Target, 7,8-dihydroneopterin aldolase from Blastochloris (possibly just one domain of it): MSGHAGDRLFVTGLTLHAFHGCHAFEAKLGQRFVLDLVLELDLAAAAASDRLEDTASYDAIVEVARDAFCSRRFKLVEAAAGAVADALLAAFERLECVRVTVHKPNAPLEAVFADVGATLVRRRPQS

Starting binder, a 120-residue nanobody: QVQLVESGGGLVQAGGSLRLSCAASGSTVSRYNMGWYRQAPGKQREVVATSLRSGVKYYADSVKGRFTISRDNDKNTVDLQMNNLKPEDTADYYCRAIRWDSSGSYNEYWGQGTQVTVSS

Computed backbone of the complex, before any changes:
């Protein structure tokens, strides 16, 4: 955190139909997934300027996340979350860290539950 | 529906450059999220570069700074300029077009690919 700890953008409840999972019927029929995204970046410039070029637009964030999440099938939600995180970091140079939570509420388990999922945190590598 | 044909692949020495072109027909590239993907023997197909309808572009870490994706609406093409090529860039390269319709349905189109070989 480079002196702007706590600054972030978020998208909560992005609902997507996708085919991730280990079972053949998941690949054939798909199911509902829900994404929560938290993007850490310095927002001071955007807060001062009120200009879109100084932030990352929600439209672009959603477009990137949907493309990455749905553009190929993954067996594991961890891998799907990683793909979304990598795409967001690649698309937004000013993004320092991203947290991607993938919810799989209809996971085919022999259990009664409200939700299952994974949260992946990716930070921009130093270079 | 859109049909995609890649061209520009070939053999090049490490450090060299190639320009791949994806020619679209049946529809305009402006209606699609466009991308270049590659697949090396024995590996999974991976994204190389993406150009979204919104104008957002992004690249795989392994090619950032070396590759540039661009659109030409007049020619109805999406090109990949590849500079400072390395042997690890050797792969079949594929163009992809994707569109989400108003119902949320996903439409995906691929070209047949063009081979790039980078020799040391």
């Amino acid at each position: 955190m480079s002196g702007h700890a706590g600054d972030r953008l978020f998208v909560t409840g992005l609902t997507l139909h996708a085919f991730h999972g280990c079972h053949a019927f998941e690949a054939k029929l798909g199911q509902r997934f829900v994404l929560d995204l938290v993007l850490e970046l310095d927002l001071a410039a955007a807060a001062a300027s009120d200009r879109l070029e100084d932030t990352a637009s929600y439209d672009a964030i959603v477009e990137v996340a949907r493309d990455a999440f749905c553009s190929r099938r993954f067996k594991l939600v961890e891998a799907a979350a990683g793909a979304v995180a990598d795409a967001l970091l690649a698309a937004f140079e000013r993004l320092e860290c991203v947290r991607v939570t993938v919810h799989k509420p209809n996971a085919p388990l022999e259990a009664v539950f409200a939700d299952v999922g994974a949260t992946l945190v990716r930070r921009r590598p130093q270079s | 529906q859109v049909q995609l044909v890649e061209s520009g692949g070939g053999l090049v020495q490490a450090g060299g450059s190639l320009r791949l072109s994806c020619a679209a027909s049946g529809s305009t590239v402006s209606r699609y999220n466009m991308g270049w993907y590659r697949q090396a023997p024995g590996k999974q197909r991976e994204v190389v570069a993406t150009s979204l309808r919104s104008g957002v572009k992004y690249y795989a870490d392994s090619v950032k700074g070396r590759f540039t994706i661009s659109r030409d609406n007049d020619k109805n093409t999406v090109d990949l300029q590849m500079n400072n090529l390395k042997p690890e860039d050797t792969a079949d390269y594929y163009c992809r077009a994707i569109r989400w319709d108003s119902s949320g349905s996903y439409n995906e189109y691929w070209g047949q690919g063009t081979q790039v070989t980078v020799s040391s």

The site was mostly helical, taking in the target's E63, V64, R66, D67, C70 and S71 and the alanines A87, A90 and A91. Around these lay a strand from T15 to A18 and loop residues including F19, R72 and E93. Both chains are numbered sequentially, with no antibody numbering scheme. Every structure and outcome here was computed, and none was measured.

At the start, the binder's CDR2 covered the area around target V64, CDR3 reached R66, D67 and C70, and framework residues Q44 and K64 met target R72 and E93, respectively. In each round a script edited the parent, meaning the best design so far. All edits are to the binder.

Round 1 tried T50→Q in CDR2, where the threonine only grazed target D67. The variant was predicted to be a much weaker binder than the parent. It had no reliable docked position, so there were no new contacts to read. Glutamine is longer and lacks threonine's branch near the backbone, and it may have fitted poorly in this spot.

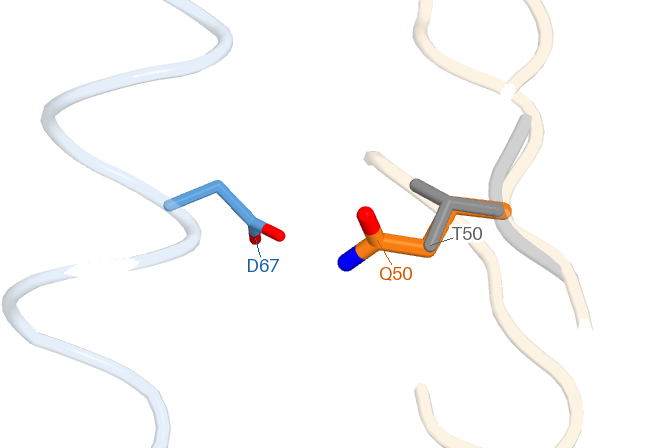
T50→Q laid onto the parent's pose by target D67, with the old side chain gray, the new one orange and target residues blue. In every panel, a dashed line is a polar contact in that particular model; only those that persist from model to model count as bonds in the text.

Round 2 combined K57→Y and Y58→L in CDR2. K57 brushed target A91, while Y58 lay across V64, A87, A90 and A91 and hydrogen-bonded to D67. Predicted binding suffered, and no convincing complex emerged. Leucine would cover less of that nonpolar patch than an aromatic ring, though the two edits could not be separated.

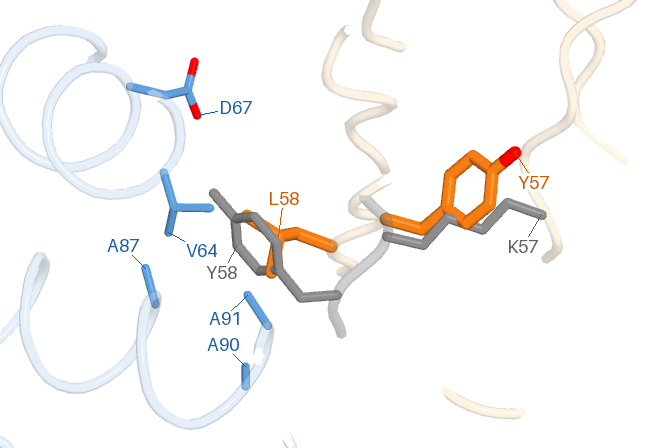
K57→Y and Y58→L, with target V64, D67, A87, A90 and A91.

Round 3 made S105→Y in CDR3, where the serine had no lasting contact with the target. This was predicted to leave the nanobody far better able to bind, and the variant became the parent. Y105 rested against target H17, the neighboring binder G104 gained a backbone-to-backbone hydrogen bond with H17, and binder W100 added contact with D67. The ring probably supplied surface that serine could not, helping to hold the loop against the target's strand.

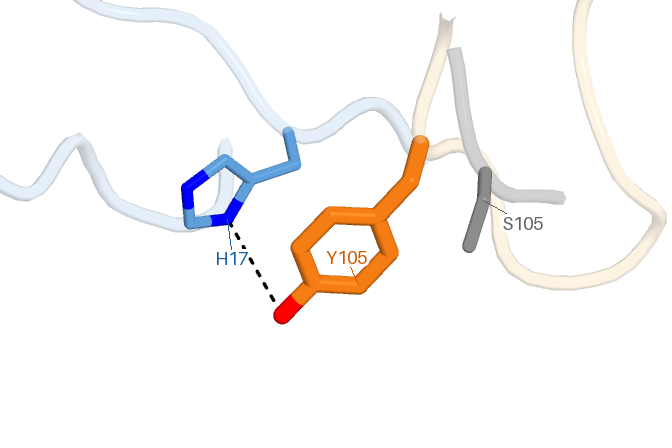
S105→Y beside target H17, with the old binder laid onto the new pose.

Round 4 tested L52→K in CDR2. The leucine sat against target E63, V64 and D67. Much of the predicted affinity was lost, and the variant found no dependable pose. A lysine might look attractive between two acids, but leucine was presumably valued for its nonpolar fit over V64, where a charge would be costly to bury.

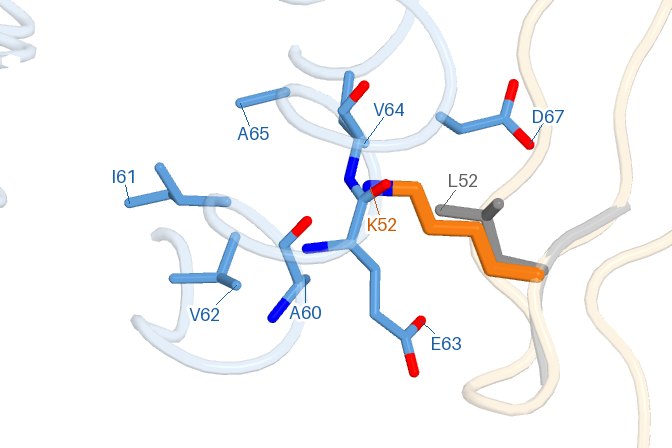
L52→K laid onto the parent's pose, with target residues A60 to A65 and D67.

Round 5 modeled N33→Y in CDR1, replacing an asparagine in light contact with target E63 and D67. It appeared to impair binding severely, leaving the placement of the binder uncertain. There may have been too little room for a large ring so close to the helix.

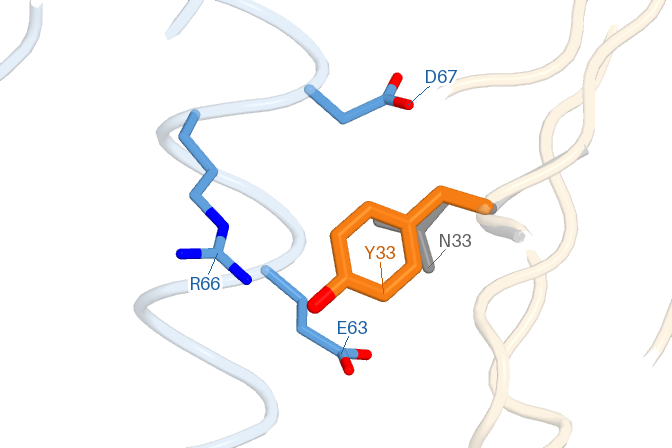
N33→Y laid onto the parent's pose, near target E63, R66 and D67.

Round 6 paired L52→T with V56→T in CDR2. L52 covered target E63, V64 and D67, and V56 skimmed A60, V64 and A91. The result was likely a far poorer binder than the parent, with no trustworthy pose. Both edits put a hydroxyl where a hydrocarbon side chain had faced the target, and either could have weakened the nonpolar contact.

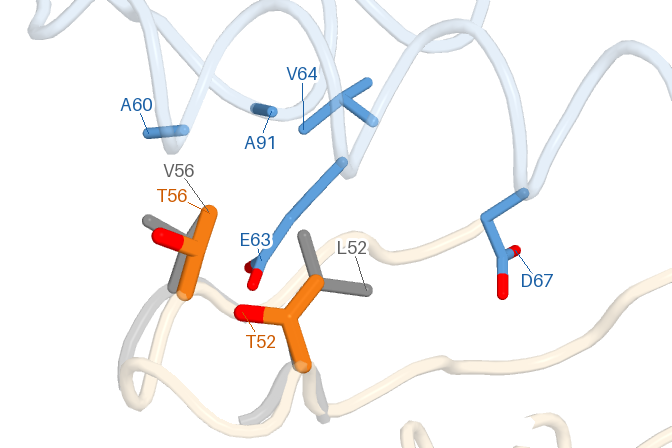
L52→T and V56→T laid onto the parent's pose, with target A60, E63, V64, D67 and A91.

Round 7 brought N33→K and W100→D. N33 lay at the fringe of target E63 and D67, and W100 in CDR3 pressed against R66, D67 and C70. This variant was computed to be a much weaker binder. The pose shifted, with binder K33 forming a salt bridge to D67 and binder R53 another to E63, while D100 held no stable contact. The binder's Y37, Q44 and Y58 also lost their interactions with target S71, R72 and D67, respectively. The new charge pairs apparently could not make up for the missing ring and the displaced contacts.

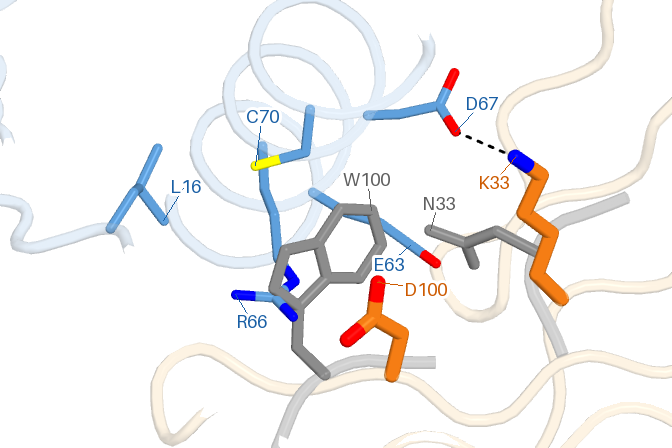
N33→K and W100→D, with target L16, E63, R66, D67 and C70.

Round 8 joined R96→Q and G104→S in CDR3. R96 had a salt bridge to target D67 and a hydrogen bond to the C70 backbone, and G104 had its backbone bond to H17. Modeled binding suffered heavily, and the docking was too uncertain to interpret. Glutamine cannot form a salt bridge and serine restricts the backbone more than glycine, so either edit was a plausible cause.

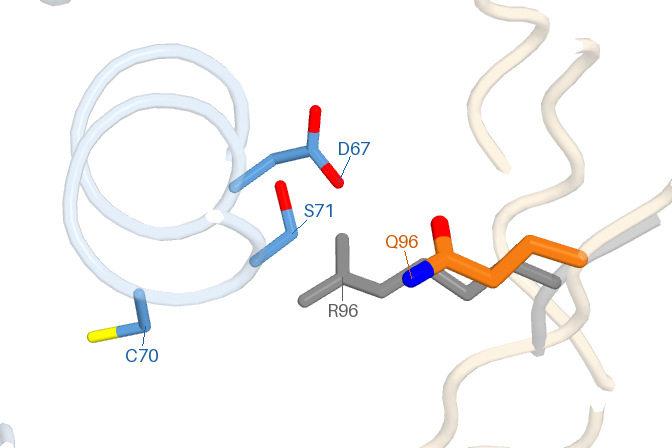
R96→Q, with target D67, C70 and S71.

Round 9 tried S54→R in CDR2. The serine hydrogen-bonded to target E63 through both its side chain and its backbone. The edit was expected to leave the nanobody far less able to bind. R54 lay along target D59 and E63 and formed a salt bridge with D59, and binder R53 formed one with E63. However, the serine's bonds went, as did those from binder Q44, R96 and G104 to target R72, C70 and H17. Accommodating the long arginine seems to have disturbed contacts well beyond CDR2.

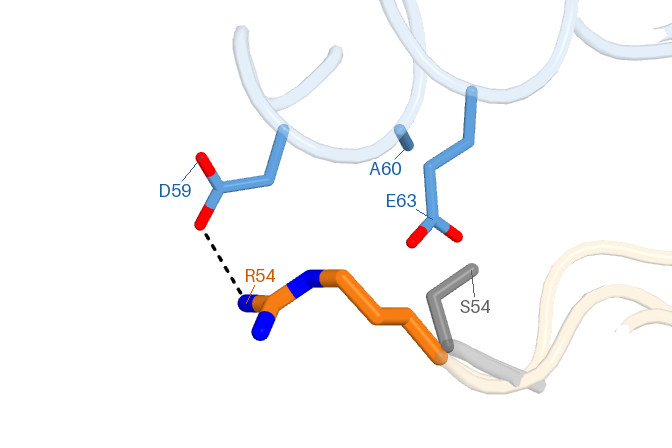
S54→R, with target D59, A60 and E63.

Round 10 combined N33→H, at the residue lightly touching target E63 and D67, with W100→G, at the ring covering R66, D67 and C70. Predicted affinity fell sharply, and no credible pose remained. Glycine removes the entire side chain and makes the loop more flexible, which could explain the result, although the histidine may have contributed.

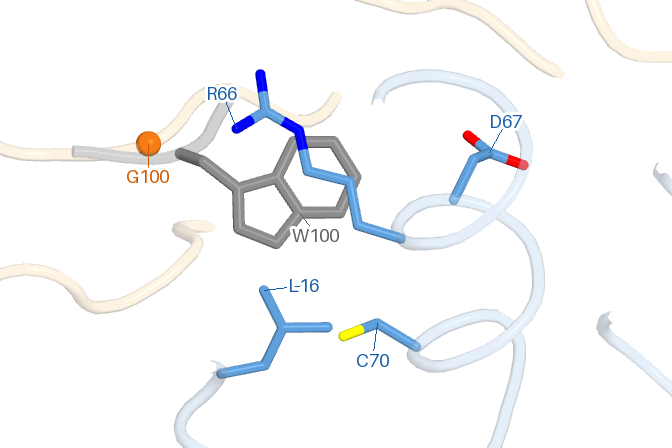
W100→G laid onto the parent's pose, with target L16, R66, D67 and C70.

Round 11 modeled L52→R with Y105→T. The leucine contacted target E63, V64 and D67, and the tyrosine leaned on H17. The pair appeared to impair binding greatly, and the complex could not be placed with confidence. This echoed the lysine at 52, but the ring at 105 was removed too, so the cause stayed ambiguous.

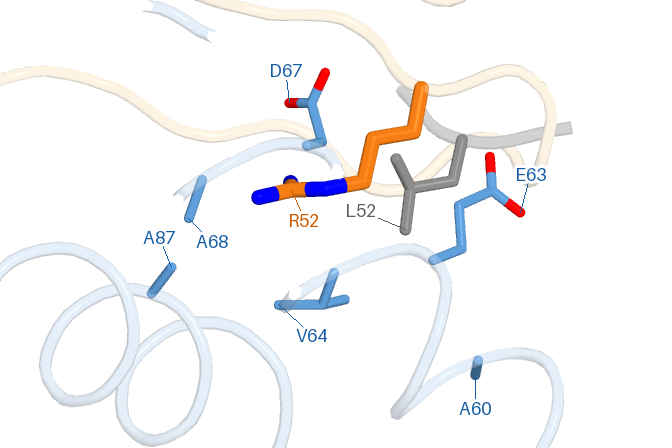
L52→R, with target A60, E63, V64, D67, A68 and A87.

Round 12 made T50→I and G104→S. T50 was in marginal contact with target D67, and G104 bonded to the H17 backbone. This was likely a much poorer binder than the parent, again without a reliable pose. Isoleucine keeps threonine's branching but is larger and has no hydroxyl, which might sit badly near an aspartate. Its effect could not be told apart from the serine's.

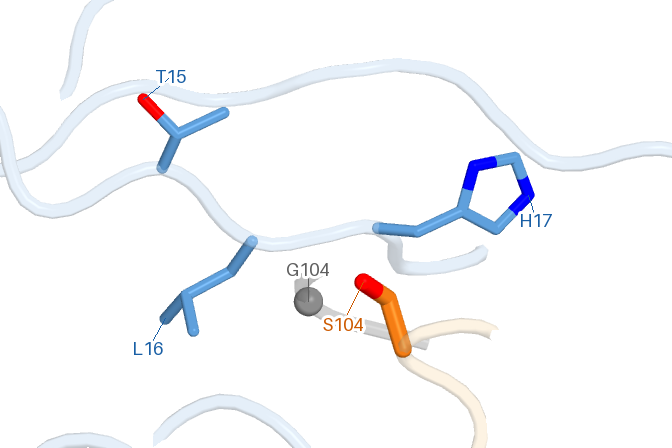
G104→S, with target T15, L16 and H17.

Round 13 tested Y105→H alone, changing the ring that rested on target H17. The variant was predicted to be a far weaker binder. H105 kept no consistent contact, and the binder also lost the G104 bond to H17, the R96 bond to C70 and the Y37 contact with S71. Being aromatic was evidently not enough, and the smaller, more polar ring probably anchored the loop less well.

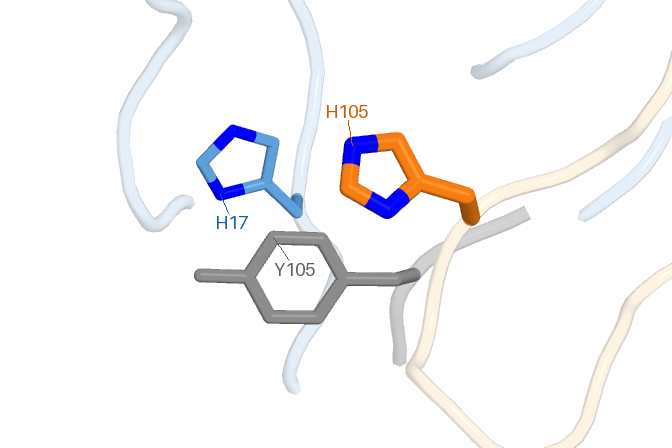
Y105→H beside target H17.

Round 14 paired N33→S with W100→F. N33 grazed target E63 and D67, and W100 lay over R66, D67 and C70. Predicted binding improved, and this variant became the parent. S33 touched the same residues just as lightly, while F100 kept the tryptophan's partners and also reached target L16. The more compact ring may have seated better between helix and strand, though neither edit was tested alone.

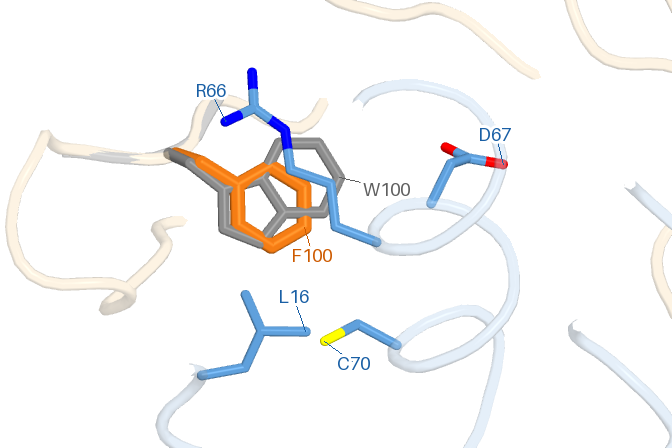
W100→F, with target L16, R66, D67 and C70.

Round 15 tried Y58→T and F100→I. Y58 spanned target V64, A87, A90 and A91 and bonded to D67, while F100 contacted L16, R66, D67 and C70. The edits were predicted to leave the nanobody much less able to bind, and it had no well-defined pose. Both traded a flat ring for a smaller, branched side chain, which probably left these surfaces poorly covered.

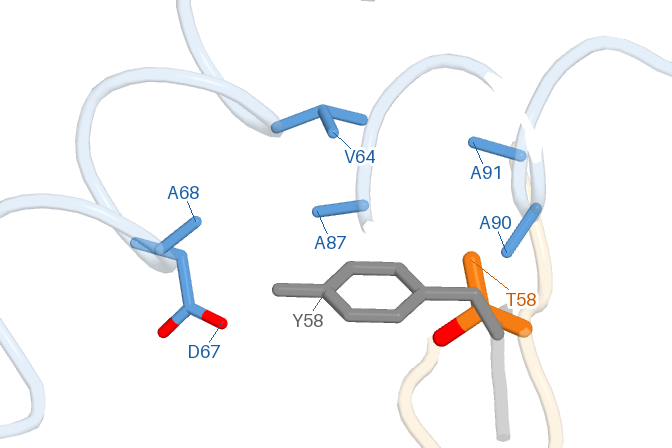
Y58→T, with target V64, D67, A68, A87, A90 and A91.

Round 16 combined Y58→I and Y105→R, replacing the tyrosine that met target V64, D67 and the alanine patch and the one on H17. A great deal of computed affinity was lost. I58 still touched V64, A90 and A91, but it missed A87 and could not bond to D67, and R105 only brushed H17. Binder Y106 gained contact with S71, but L52 came off D67, F100 came off L16, and R96 lost its bond to C70. Thinner coverage at both edited positions may have loosened the interface between them.

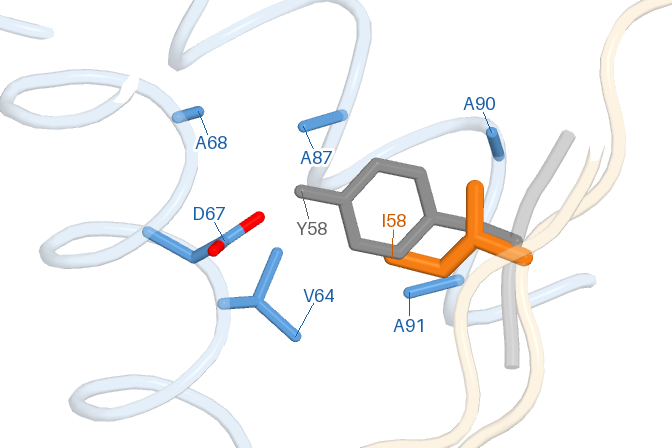
Y58→I, with target V64, D67, A68, A87, A90 and A91.

Round 17 modeled V56→L in CDR2 and E108→L in CDR3. V56 made glancing contact with target A60, V64 and A91, and E108 had no steady partner. The pair appeared to enhance binding, and the variant became the parent. L56 reached target F92 and L108 settled against S71. Binder Y37 gained a hydrogen bond to S71, R45 a backbone bond to R72, and K64 a salt bridge to E93, while the bonds from Y58 to D67 and R96 to C70 were lost. Both leucines plausibly added useful buried surface, but the credit could not be divided.

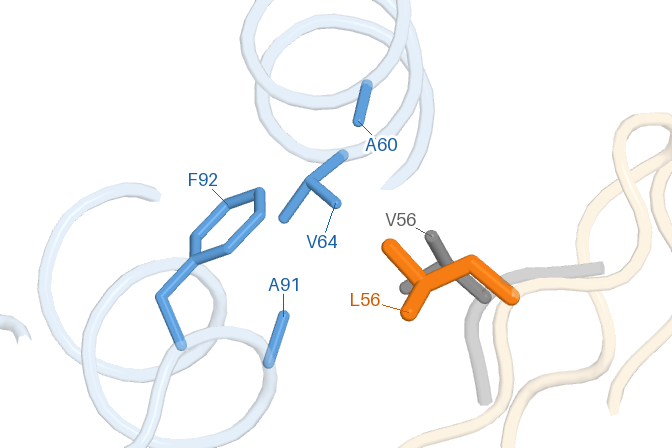
V56→L, with target A60, V64, A91 and F92.

Round 18 made Y58→L and G104→S. Y58 lay over target V64, A87, A90 and A91, and G104 held its backbone bond to H17. The variant was likely a poorer binder than the parent. L58 touched only A91, whereas S104 kept the H17 bond and added contact with T15 and L16. Binder S33 gained a hydrogen bond to D67, but Y106 lost its hold on F19 and its bond to the C70 backbone. Reduced coverage at 58 was a reasonable suspect, though serine may also have altered the CDR3 loop.

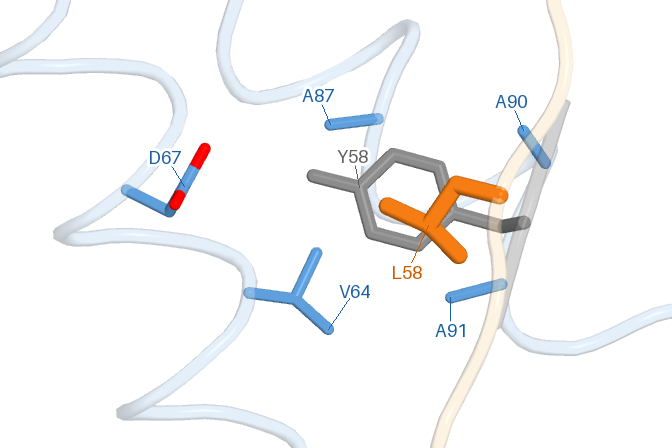
Y58→L, with target V64, D67, A87, A90 and A91.

The best design overall came from round 17 and carried N33→S, V56→L, W100→F, S105→Y and E108→L. It was predicted to bind far better than the starting nanobody, with a confidently modeled interface.

Final sequence: QVQLVESGGGLVQAGGSLRLSCAASGSTVSRYSMGWYRQAPGKQREVVATSLRSGLKYYADSVKGRFTISRDNDKNTVDLQMNNLKPEDTADYYCRAIRFDSSGYYNLYWGQGTQVTVSS

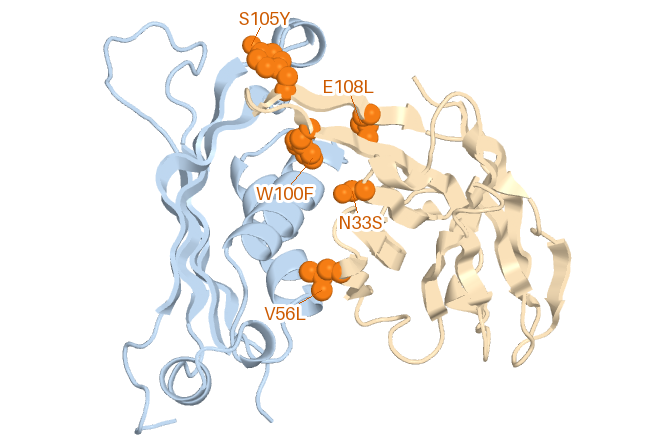
The whole final complex, with the target pale blue, the binder pale orange and side chains that differ from the start shown as orange spheres.

For this target, the predictions favor nonpolar coverage supported by well-placed polar bonds. In the binder's CDR2, that means leucine at 52 over target V64, a broad ring at 58 across V64 and the alanines, and a small serine at 54 bonding to E63. In CDR3, it means an aromatic at 100 over L16, R66, D67 and C70, arginine at 96 paired with D67, and Y106 against F19 and C70. Tyrosine at 105 on H17, beside the backbone bond from G104, has the clearest support from single edits. Leucines at 56 and 108, reaching F92 and S71, were favored as a pair, as were S33 and F100. Framework residues Y37, Q44, R45 and K64 complete the interface with polar contacts to target S71, R72 and E93.

The predictions argue against a large ring at 33, longer side chains at 50 and 54, charge at 52, and histidine at 105. Every variant that gave up the ring at 58 or 100, or the glycine at 104, also fared worse, though always alongside another edit. The target's acidic helix may invite extra lysines and arginines, but the new salt bridges they formed came with lost contacts elsewhere and weaker predicted binding.